# Substitutions in a nanobody against an Imm33 domain protein

The target is an immunity protein Imm33 domain-containing protein from Stenotrophomonas.

Target sequence: MAQQAEVCKRYGAEIDMPEAESKLGLTPSAACGVLPIHGLRHLPRGDASGWYVWSGDYSEDPDFFEPLHVNHALSSAMVFARYLALPPGWRFLIGADGYEDVWYDASLLATE

Starting nanobody, numbered sequentially along the chain: QVQLQESGGGSVQPGGSLTLSCAASGYTSGTYREGWFRQAPGKENEGVAAILTDTGQITYADSVKGRFTISRDNAKDTVYLRMNSLKPEDTAIYYCASLKLGPNPPDEKYYWGQGTQVTVSS

Computed backbone of the complex, before any changes:
């Protein structure tokens, strides 16, 4: 929680922590910390937090993103977990040597 | 198809300056996250600086803050990296990169330039 609040404060974002039981879409490579890691957040819907987190090139494989509870990403201290309190509309890219790129993209809030 | 062409690399003594340019062609409507990455021999590719084409929001790696400045010429779709106070540890191949942003992960596409060598040595 402290790391999440620090990121939000650094970028002037509201803190919007997803429900612990909600889910994010995650690739195995990003879960293992393979860089660079990309993330983007849609509006929450149902049990989805809105988060999609991946590394490497996107694939159209229907199993590309696997569901993971937000609480599991936090308890496992996944490298991207510090960004998860960023509200819908926010993006991040995590690179080597602590490179951190975080920005807002209103286009993520368009309805499906 | 988006293509990126870097220029401006070269050799310089420590404390010197260089400016890299990256001319983009083939951009479509929408927003791009433009930036620079670099790779030294035996090291991972690392981010250096990035800029957003619509708002101009900028990010720098901690290792270059205060020394490097990213900017863009919106009319030419050209991004620049002005590198001051260069150190031997800045020696690397510098790659221009551009990410087309989309509302969903499948809409996103990364484009890379060929790279330009920057060498800082006495």
């Amino acid at each position: 929680m402290a790391q999440q609040a620090e990121v939000c404060k650094r970028y002037g974002a509201e803190i919007d922590m997803p429900e612990a039981e909600s889910k994010l879409g995650l690739t195995p490579s990003a879960a293992c910390g393979v860089l660079p890691i990309h993330g983007l957040r849609h509006l929450p819907r149902g049990d989805a937090s809105g988060w999609y987190v991946w590394s490497g090139d996107y694939s159209e494989d229907p199993d590309f993103f696997e569901p993971l509870h937000v609480n599991h990403a936090l308890s496992s201290a996944m490298v991207f977990a510090r960004y998860l309190a960023l509200p819908p509309g926010w993006r991040f890219l995590i690179g080597a040597d602590g490179y951190e790129d975080v920005w807002y993209d209103a286009s993520l809030l368009a309805t499906e | 198809q988006v293509q990126l062409q870097e220029s401006g690399g070269g050799s310089v003594q420590p404390g010197g300056s260089l400016t890299l340019s990256c001319a983009a062609s083939g951009y479509t409507s929408g927003t791009y996250r433009e930036g620079w990455f670099r790779q030294a021999p035996g090291k991972e590719n690392e981010g250096v600086a990035a800029i957003l084409t619509d708002t101009g929001q900028i990010t720098y790696a901690d290792s270059v803050k205060g020394r490097f400045t990213i900017s863009r010429d919106n009319a030419k779709d050209t991004v620049y990296l002005r590198m001051n106070s260069l150190k031997p540890e800045d020696t690397a191949i510098y790659y221009c990169a551009s990410l087309k942003l989309g509302p969903n992960p499948p809409d996103e596409k990364y484009y890379w330039g060929q790279g330009t060598q920057v060498t800082v040595s006495s």

All structures and outcomes here are predictions from a structural model, and none has been checked by experiment.

## 1. G102S

The binder's G102, in CDR3, hydrogen bonds through its backbone to the target's R91. With serine here, the modelled interaction gets stronger.

S102 makes the same backbone bond, so the contacts do not explain the gain. Serine is less flexible than glycine and may help hold the loop in shape. This variant becomes the current lead.

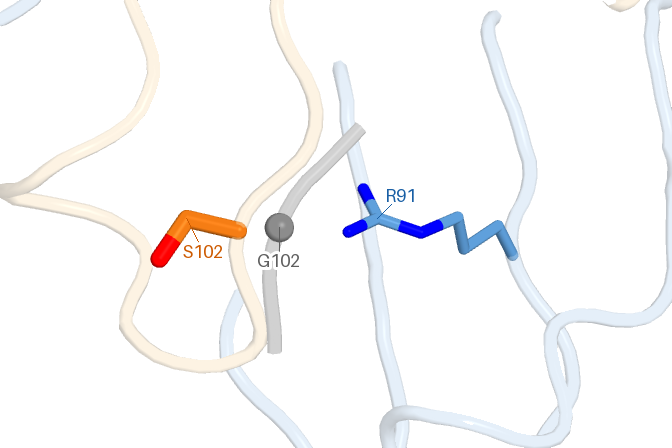
G102S beside the target's R91, with the old side chain in gray, the new one in orange and target residues in blue. Dashes in these pictures mark polar contacts in a single prediction; the text goes by what most predictions agree on, which may be fewer bonds.

## 2. R33I/L101Q/Y110H

The binder's R33, in CDR1, forms a salt bridge with target D101 and lies against target W103. In CDR3, L101 packs against the target's R91 and W103, and Y110 against its H38. Changing all three makes the modelled interaction far weaker.

The variant has no reliable placement on the target. It removes a charge pair, makes a hydrophobic contact polar and shrinks an aromatic ring all at once, so no single substitution can be blamed.

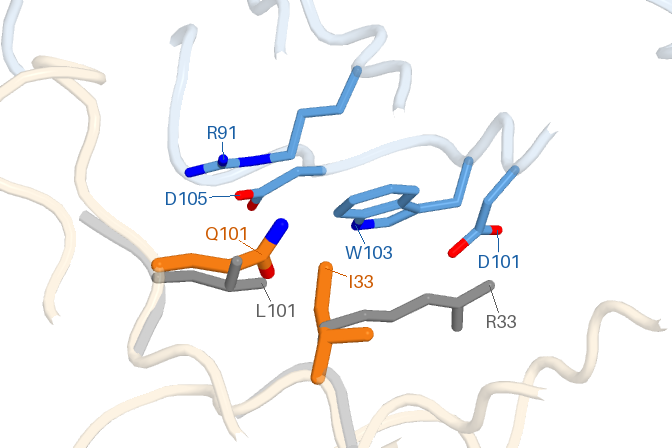
L101Q and R33I, with the variant laid onto the earlier design's pose, near target R91, D101, W103 and D105.

## 3. L101D

This variant changes only the binder's L101, the leucine resting on target R91 and W103. The modelled interaction weakens sharply.

No dependable binding arrangement emerges. Aspartate could in principle pair with R91, but it offers the tryptophan little nonpolar surface and probably brings negative charge close to the target's D105.

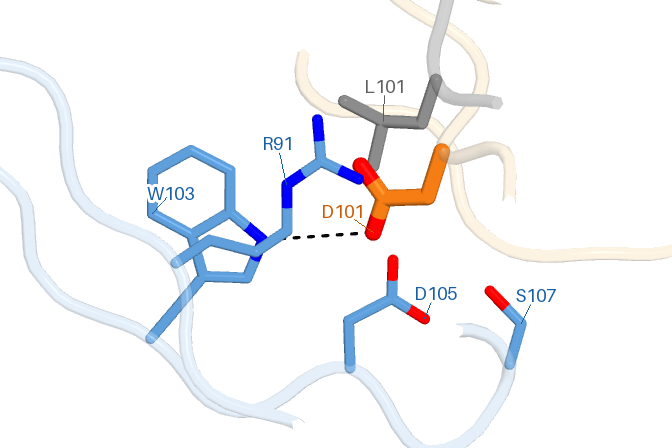
L101D with the target's R91, W103, D105 and S107.

## 4. A50Y

The binder's A50, in CDR2, only grazes the target's Y99 and D101. Tyrosine in its place leaves the modelled interaction much weaker.

Y50 hydrogen bonds to the backbone of target E100 and packs against target D101, but the nanobody now sits differently. The ring probably does not fit the original arrangement, and its new contacts do not make up for the move.

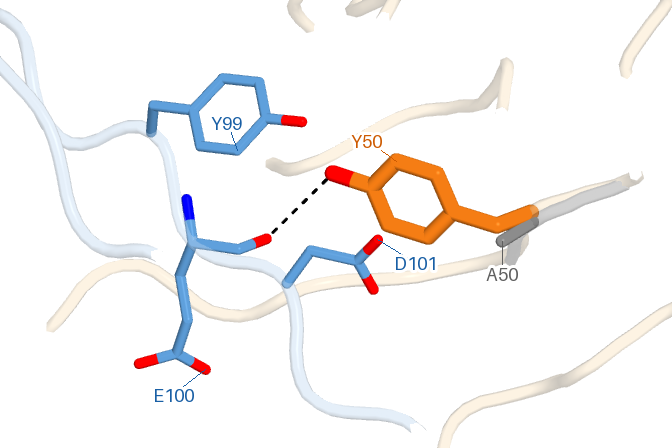
A50Y, with the old binder laid onto the new pose, beside target Y99, E100 and D101.

## 5. T59H

In CDR2, the binder's T59 lies against target Y99 and D101 and hydrogen bonds to that aspartate. The histidine variant shows a large drop in predicted binding strength.

Its position on the target is uncertain. Threonine combines a compact shape with a hydroxyl suited to a carboxylate, and the larger imidazole probably cannot reproduce that geometry.

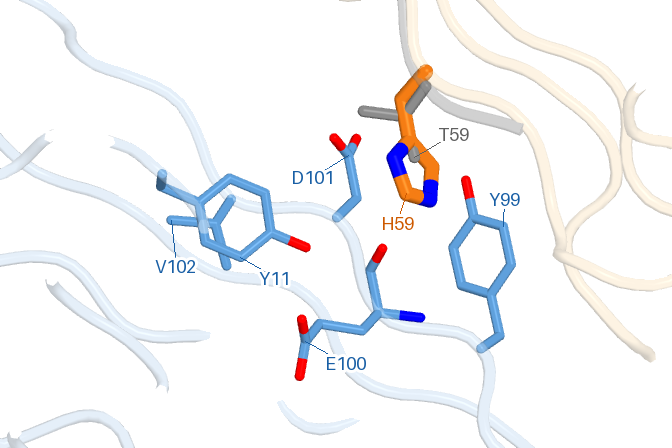
T59H among the target's Y11, Y99, E100, D101 and V102.

## 6. L101V

Valine replaces the binder's L101, shortening the side chain that touches target R91 and W103. The modelled interaction is about as strong as in the current lead.

V101 still packs against the tryptophan but no longer against R91. A branched hydrophobic side chain appears to be enough, even with less reach. The current lead keeps leucine.

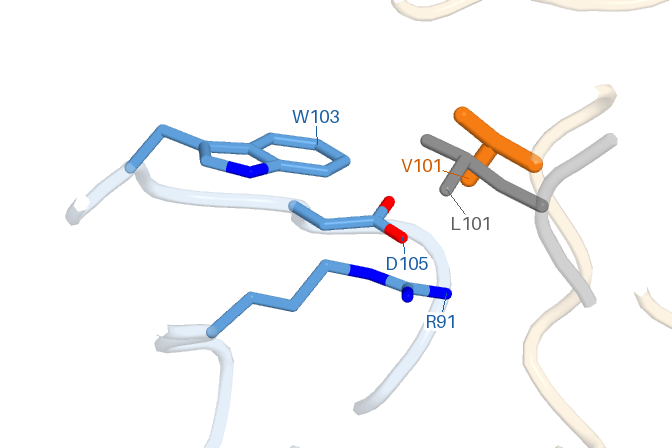
L101V next to target R91, W103 and D105.

## 7. R33F/T59L/P106W

The binder's R33 contacts target D101 and W103, its T59 contacts target Y99 and D101, and its P106, in CDR3, rests on target Y58. With hydrophobic replacements at all three, the modelled interaction is far weaker.

The model cannot settle on a placement. Target D101 loses both its salt bridge partner and the threonine hydroxyl, while tryptophan adds bulk to the loop. Either could contribute, and this variant does not separate them.

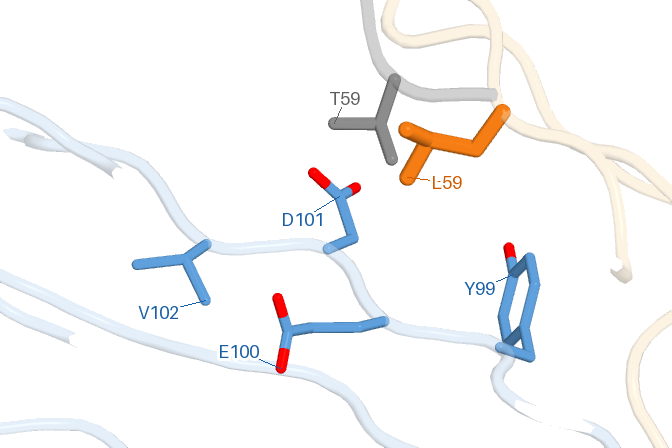
The T59L substitution near target Y99, E100, D101 and V102.

## 8. Q57I

In the current lead, the binder's Q57 in CDR2 makes only glancing contact with target W103 and Y104. Isoleucine here weakens the modelled interaction greatly.

No trustworthy complex results, and such light contacts hardly explain the loss. In the starting design Q57 hydrogen bonds to the backbone of target V102, so its polar amide may matter along this strand. Isoleucine's branching could also disturb CDR2.

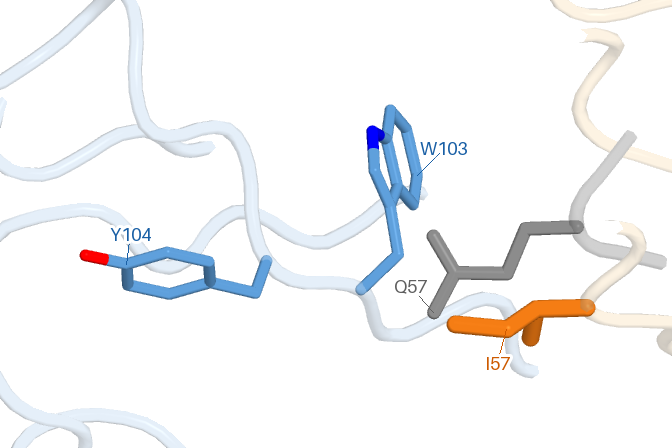
Q57I alongside the target's W103 and Y104.

## 9. L101A

The binder's L101, which packs against target R91 and W103, is cut back to alanine. The modelled interaction gets weaker.

A101 merely brushes target R91, D105 and S107. The binder also loses the S102 backbone bond to R91 and a contact between E44 and target A96, although Q57 gains a bond to the backbone of target V102. Given that valine is tolerated, a methyl group seems too small to cover the tryptophan and steady the loop.

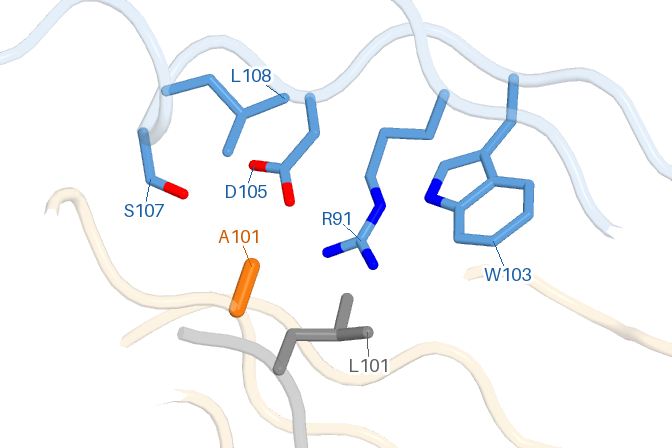
L101A with target R91, W103, D105, S107 and L108.

## 10. L101W

Tryptophan now takes the place of the binder's L101 against target R91 and W103. Predicted binding strength falls steeply.

The nanobody finds no well-defined position. Hydrophobic character alone is evidently insufficient, and the indole is probably too large for a space that accepts leucine or valine.

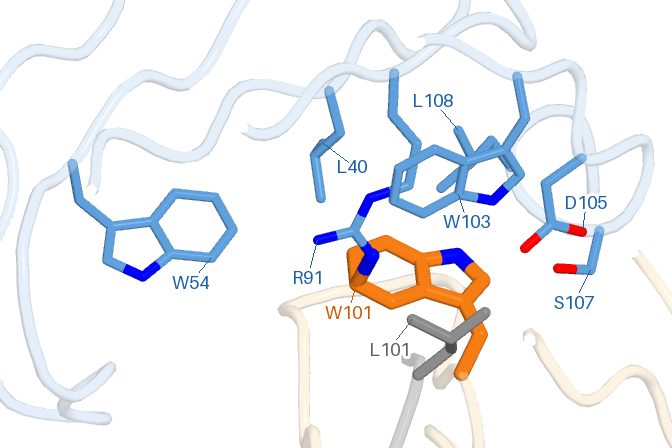
L101W surrounded by target L40, W54, R91, W103, D105, S107 and L108.

## 11. R33Q

Glutamine replaces the binder's R33, which pairs with target D101 and lies against target W103. The result is a much weaker modelled interaction.

The binding arrangement is unresolved. Glutamine cannot form the salt bridge, and its polar amide may also be a poor partner for the tryptophan face. Which of these matters more is unclear from this variant.

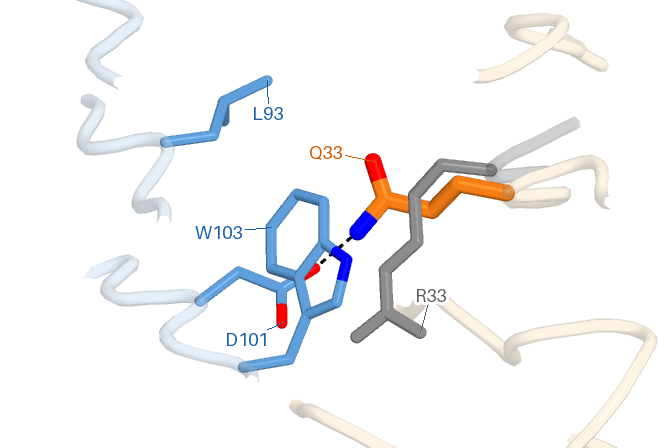
R33Q near the target's L93, D101 and W103.

## 12. A50K

The binder's A50, in light contact with target Y99 and D101, becomes lysine. The modelled interaction weakens by a wide margin.

The variant cannot be placed reliably, despite offering a positive charge near the aspartate. Since tyrosine also fares badly, lack of room is the simplest explanation. Lysine may additionally repel the binder's own R33.

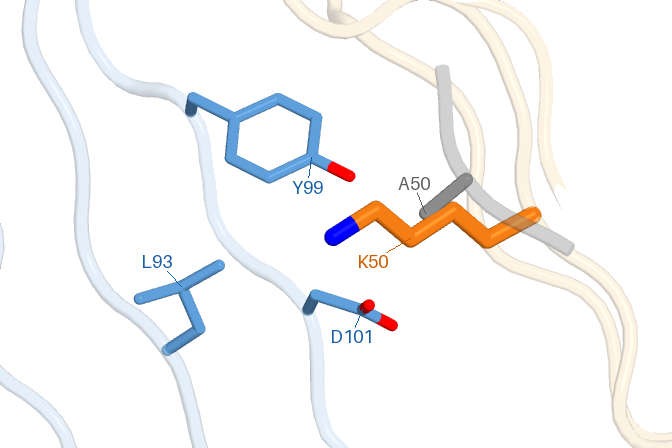
A50K with target L93, Y99 and D101.

## 13. R33I

Isoleucine alone is substituted for the binder's R33, the partner of target D101 and W103. The modelled interaction is essentially unchanged.

I33 keeps the packing against the tryptophan. Binder Q57 now hydrogen bonds to target D101 and the backbone of V102, and binder A61 shifts from target Y99 to D97. The binder's E44 and L101 lose their contacts with target A96 and R91, respectively.

The salt bridge thus seems dispensable if the tryptophan stays covered and the aspartate finds another partner. This also suggests that variant 2 suffers from its other substitutions or from the combination. R33 stays in the current lead.

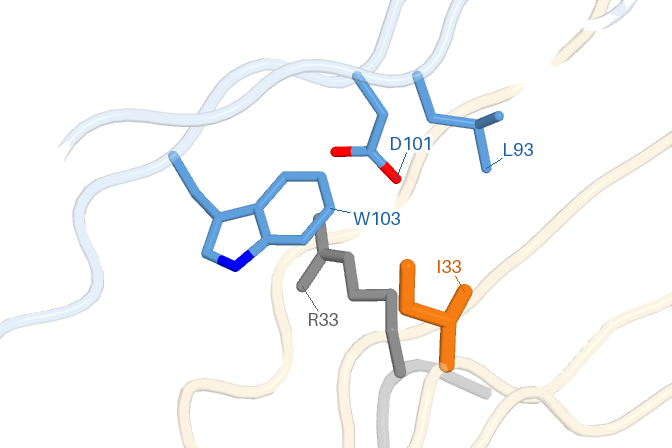
R33I beside target L93, D101 and W103.

## 14. L101E

Glutamate replaces the binder's L101 at its contact with target R91 and W103. This makes the modelled interaction far weaker.

No credible placement appears. The extra methylene relative to aspartate does not help, which suggests that a carboxylate is unsuitable beside the tryptophan and target D105, even with an arginine nearby.

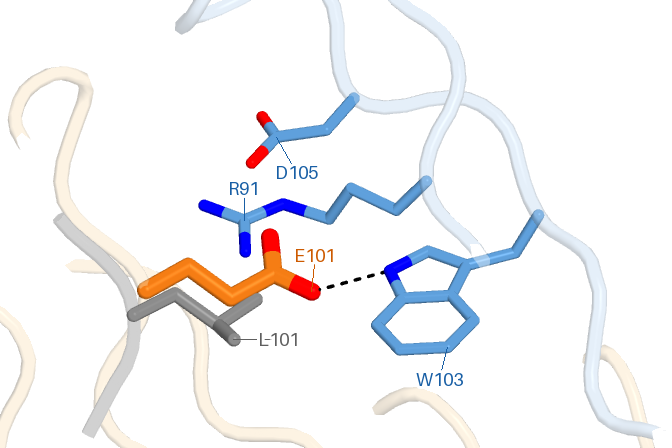
L101E near the target's R91, W103 and D105.

## 15. Y110M

The binder's Y110, in CDR3, packs against target H38. Methionine at this position strengthens the modelled interaction.

M110 itself only skims target P36 and H38, while the binder's L99 now packs against the histidine. The benefit may be indirect, with a slimmer, flexible side chain letting that leucine settle in. The current lead now carries G102S/Y110M.

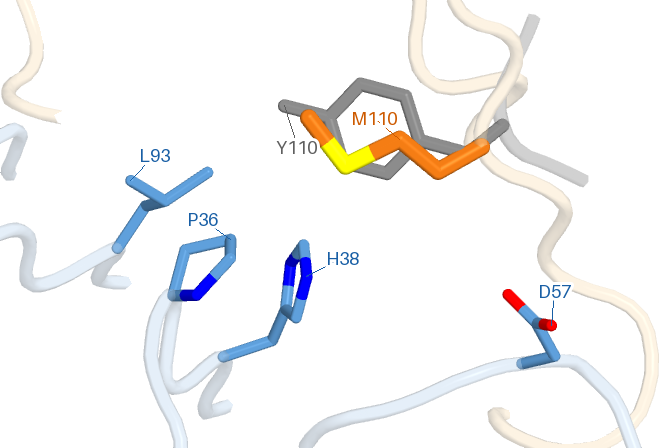
Y110M with target P36, H38, D57 and L93.

## 16. T31R

The binder's T31, in CDR1, has no lasting contact with the target. With arginine there, predicted binding strength stays about level.

R31 forms a salt bridge with target D105 and a hydrogen bond with target S107. It also approaches the like-charged target R91, and binder L101 loses its packing against target W103. These gains and costs plausibly cancel, and the substitution is not carried forward.

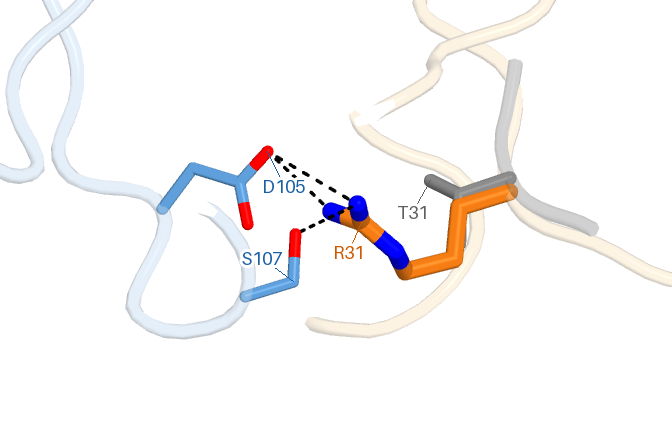
T31R with the target's D105 and S107.

## 17. P103A

In CDR3, the binder's P103 hydrogen bonds through its backbone to target H42. Alanine makes little difference to the modelled interaction.

A103 preserves that bond and adds packing against target L108. The proline ring appears unnecessary for the backbone contact, and the small new contact brings no net benefit. The current lead is unchanged.

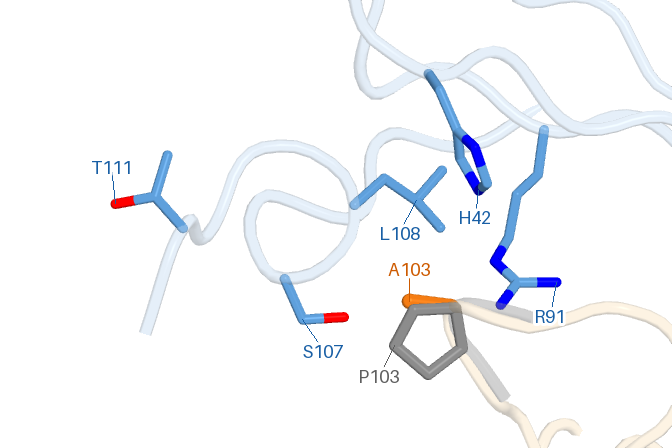
P103A among target H42, R91, S107, L108 and T111.

## 18. S102E/P103W/K109Q

All three positions are in CDR3. The binder's S102 and P103 make backbone hydrogen bonds to target R91 and H42, respectively, and its K109 lightly touches target Y58. Together, the substitutions give a stronger modelled interaction.

Both backbone bonds persist. The binder's new W103 packs against target H42, L108 and E112 and hydrogen bonds to the backbone of target L108 and A110. Binder Q109 just brushes target S59.

The tryptophan's reach into the target's C-terminal stretch is a plausible source of the gain, but it is not tested alone, and the added negative charge or the loss of lysine could also contribute. All three substitutions enter the current lead.

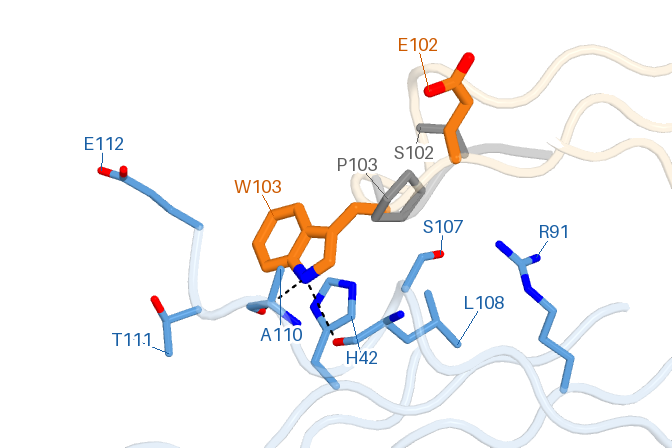
P103W and S102E with target H42, R91, S107, L108, A110, T111 and E112.

## The final design

The best design overall carries G102E/P103W/K109Q/Y110M relative to the start, all in CDR3. Its modelled interaction is far stronger than the starting nanobody's, and its interface is predicted with confidence.

Final sequence: QVQLQESGGGSVQPGGSLTLSCAASGYTSGTYREGWFRQAPGKENEGVAAILTDTGQITYADSVKGRFTISRDNAKDTVYLRMNSLKPEDTAIYYCASLKLEWNPPDEQMYWGQGTQVTVSS

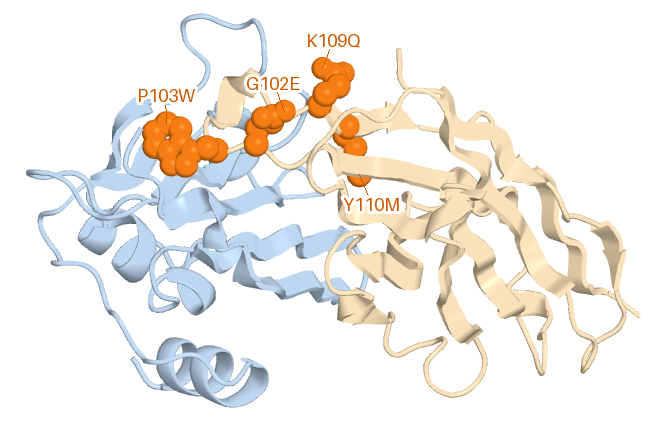
The whole final complex, with the target in pale blue, the binder in pale orange and side chains that differ from the start as orange spheres.

## What this target wants from a binder

The predictions favor nonpolar cover for the target's W103, supplied by binder R33, L52 and L101. Position 101 suits a medium aliphatic side chain, either leucine or valine. Alanine weakens predicted binding, and aspartate, glutamate and tryptophan weaken it greatly. Position 33 accepts arginine or isoleucine, but not glutamine.

Around target Y99 and D101, they favor small binder residues and polar partners for the aspartate. That means keeping A50 and T59 and avoiding the bulkier replacements tried there. Binder Q57 is also best kept, although its direct contacts are light.

In CDR3, the backbone at positions 102 and 103 bonds to target R91 and H42 across several side-chain choices. Binder P105 lies against target L40, Y52, W54 and F65, P106 against target Y58 and F65, and E108 against target W54 while pairing with R91. These contacts persist in the final design, though none of the three residues is varied alone.

The predicted gains come from serine over glycine at binder position 102, methionine over tyrosine at 110, and then E102, W103 and Q109 as a set. Overall, the predictions favor refining CDR3 while preserving the packing on the target's W103, and they give little reward for a new polar contact that costs an existing hydrophobic one.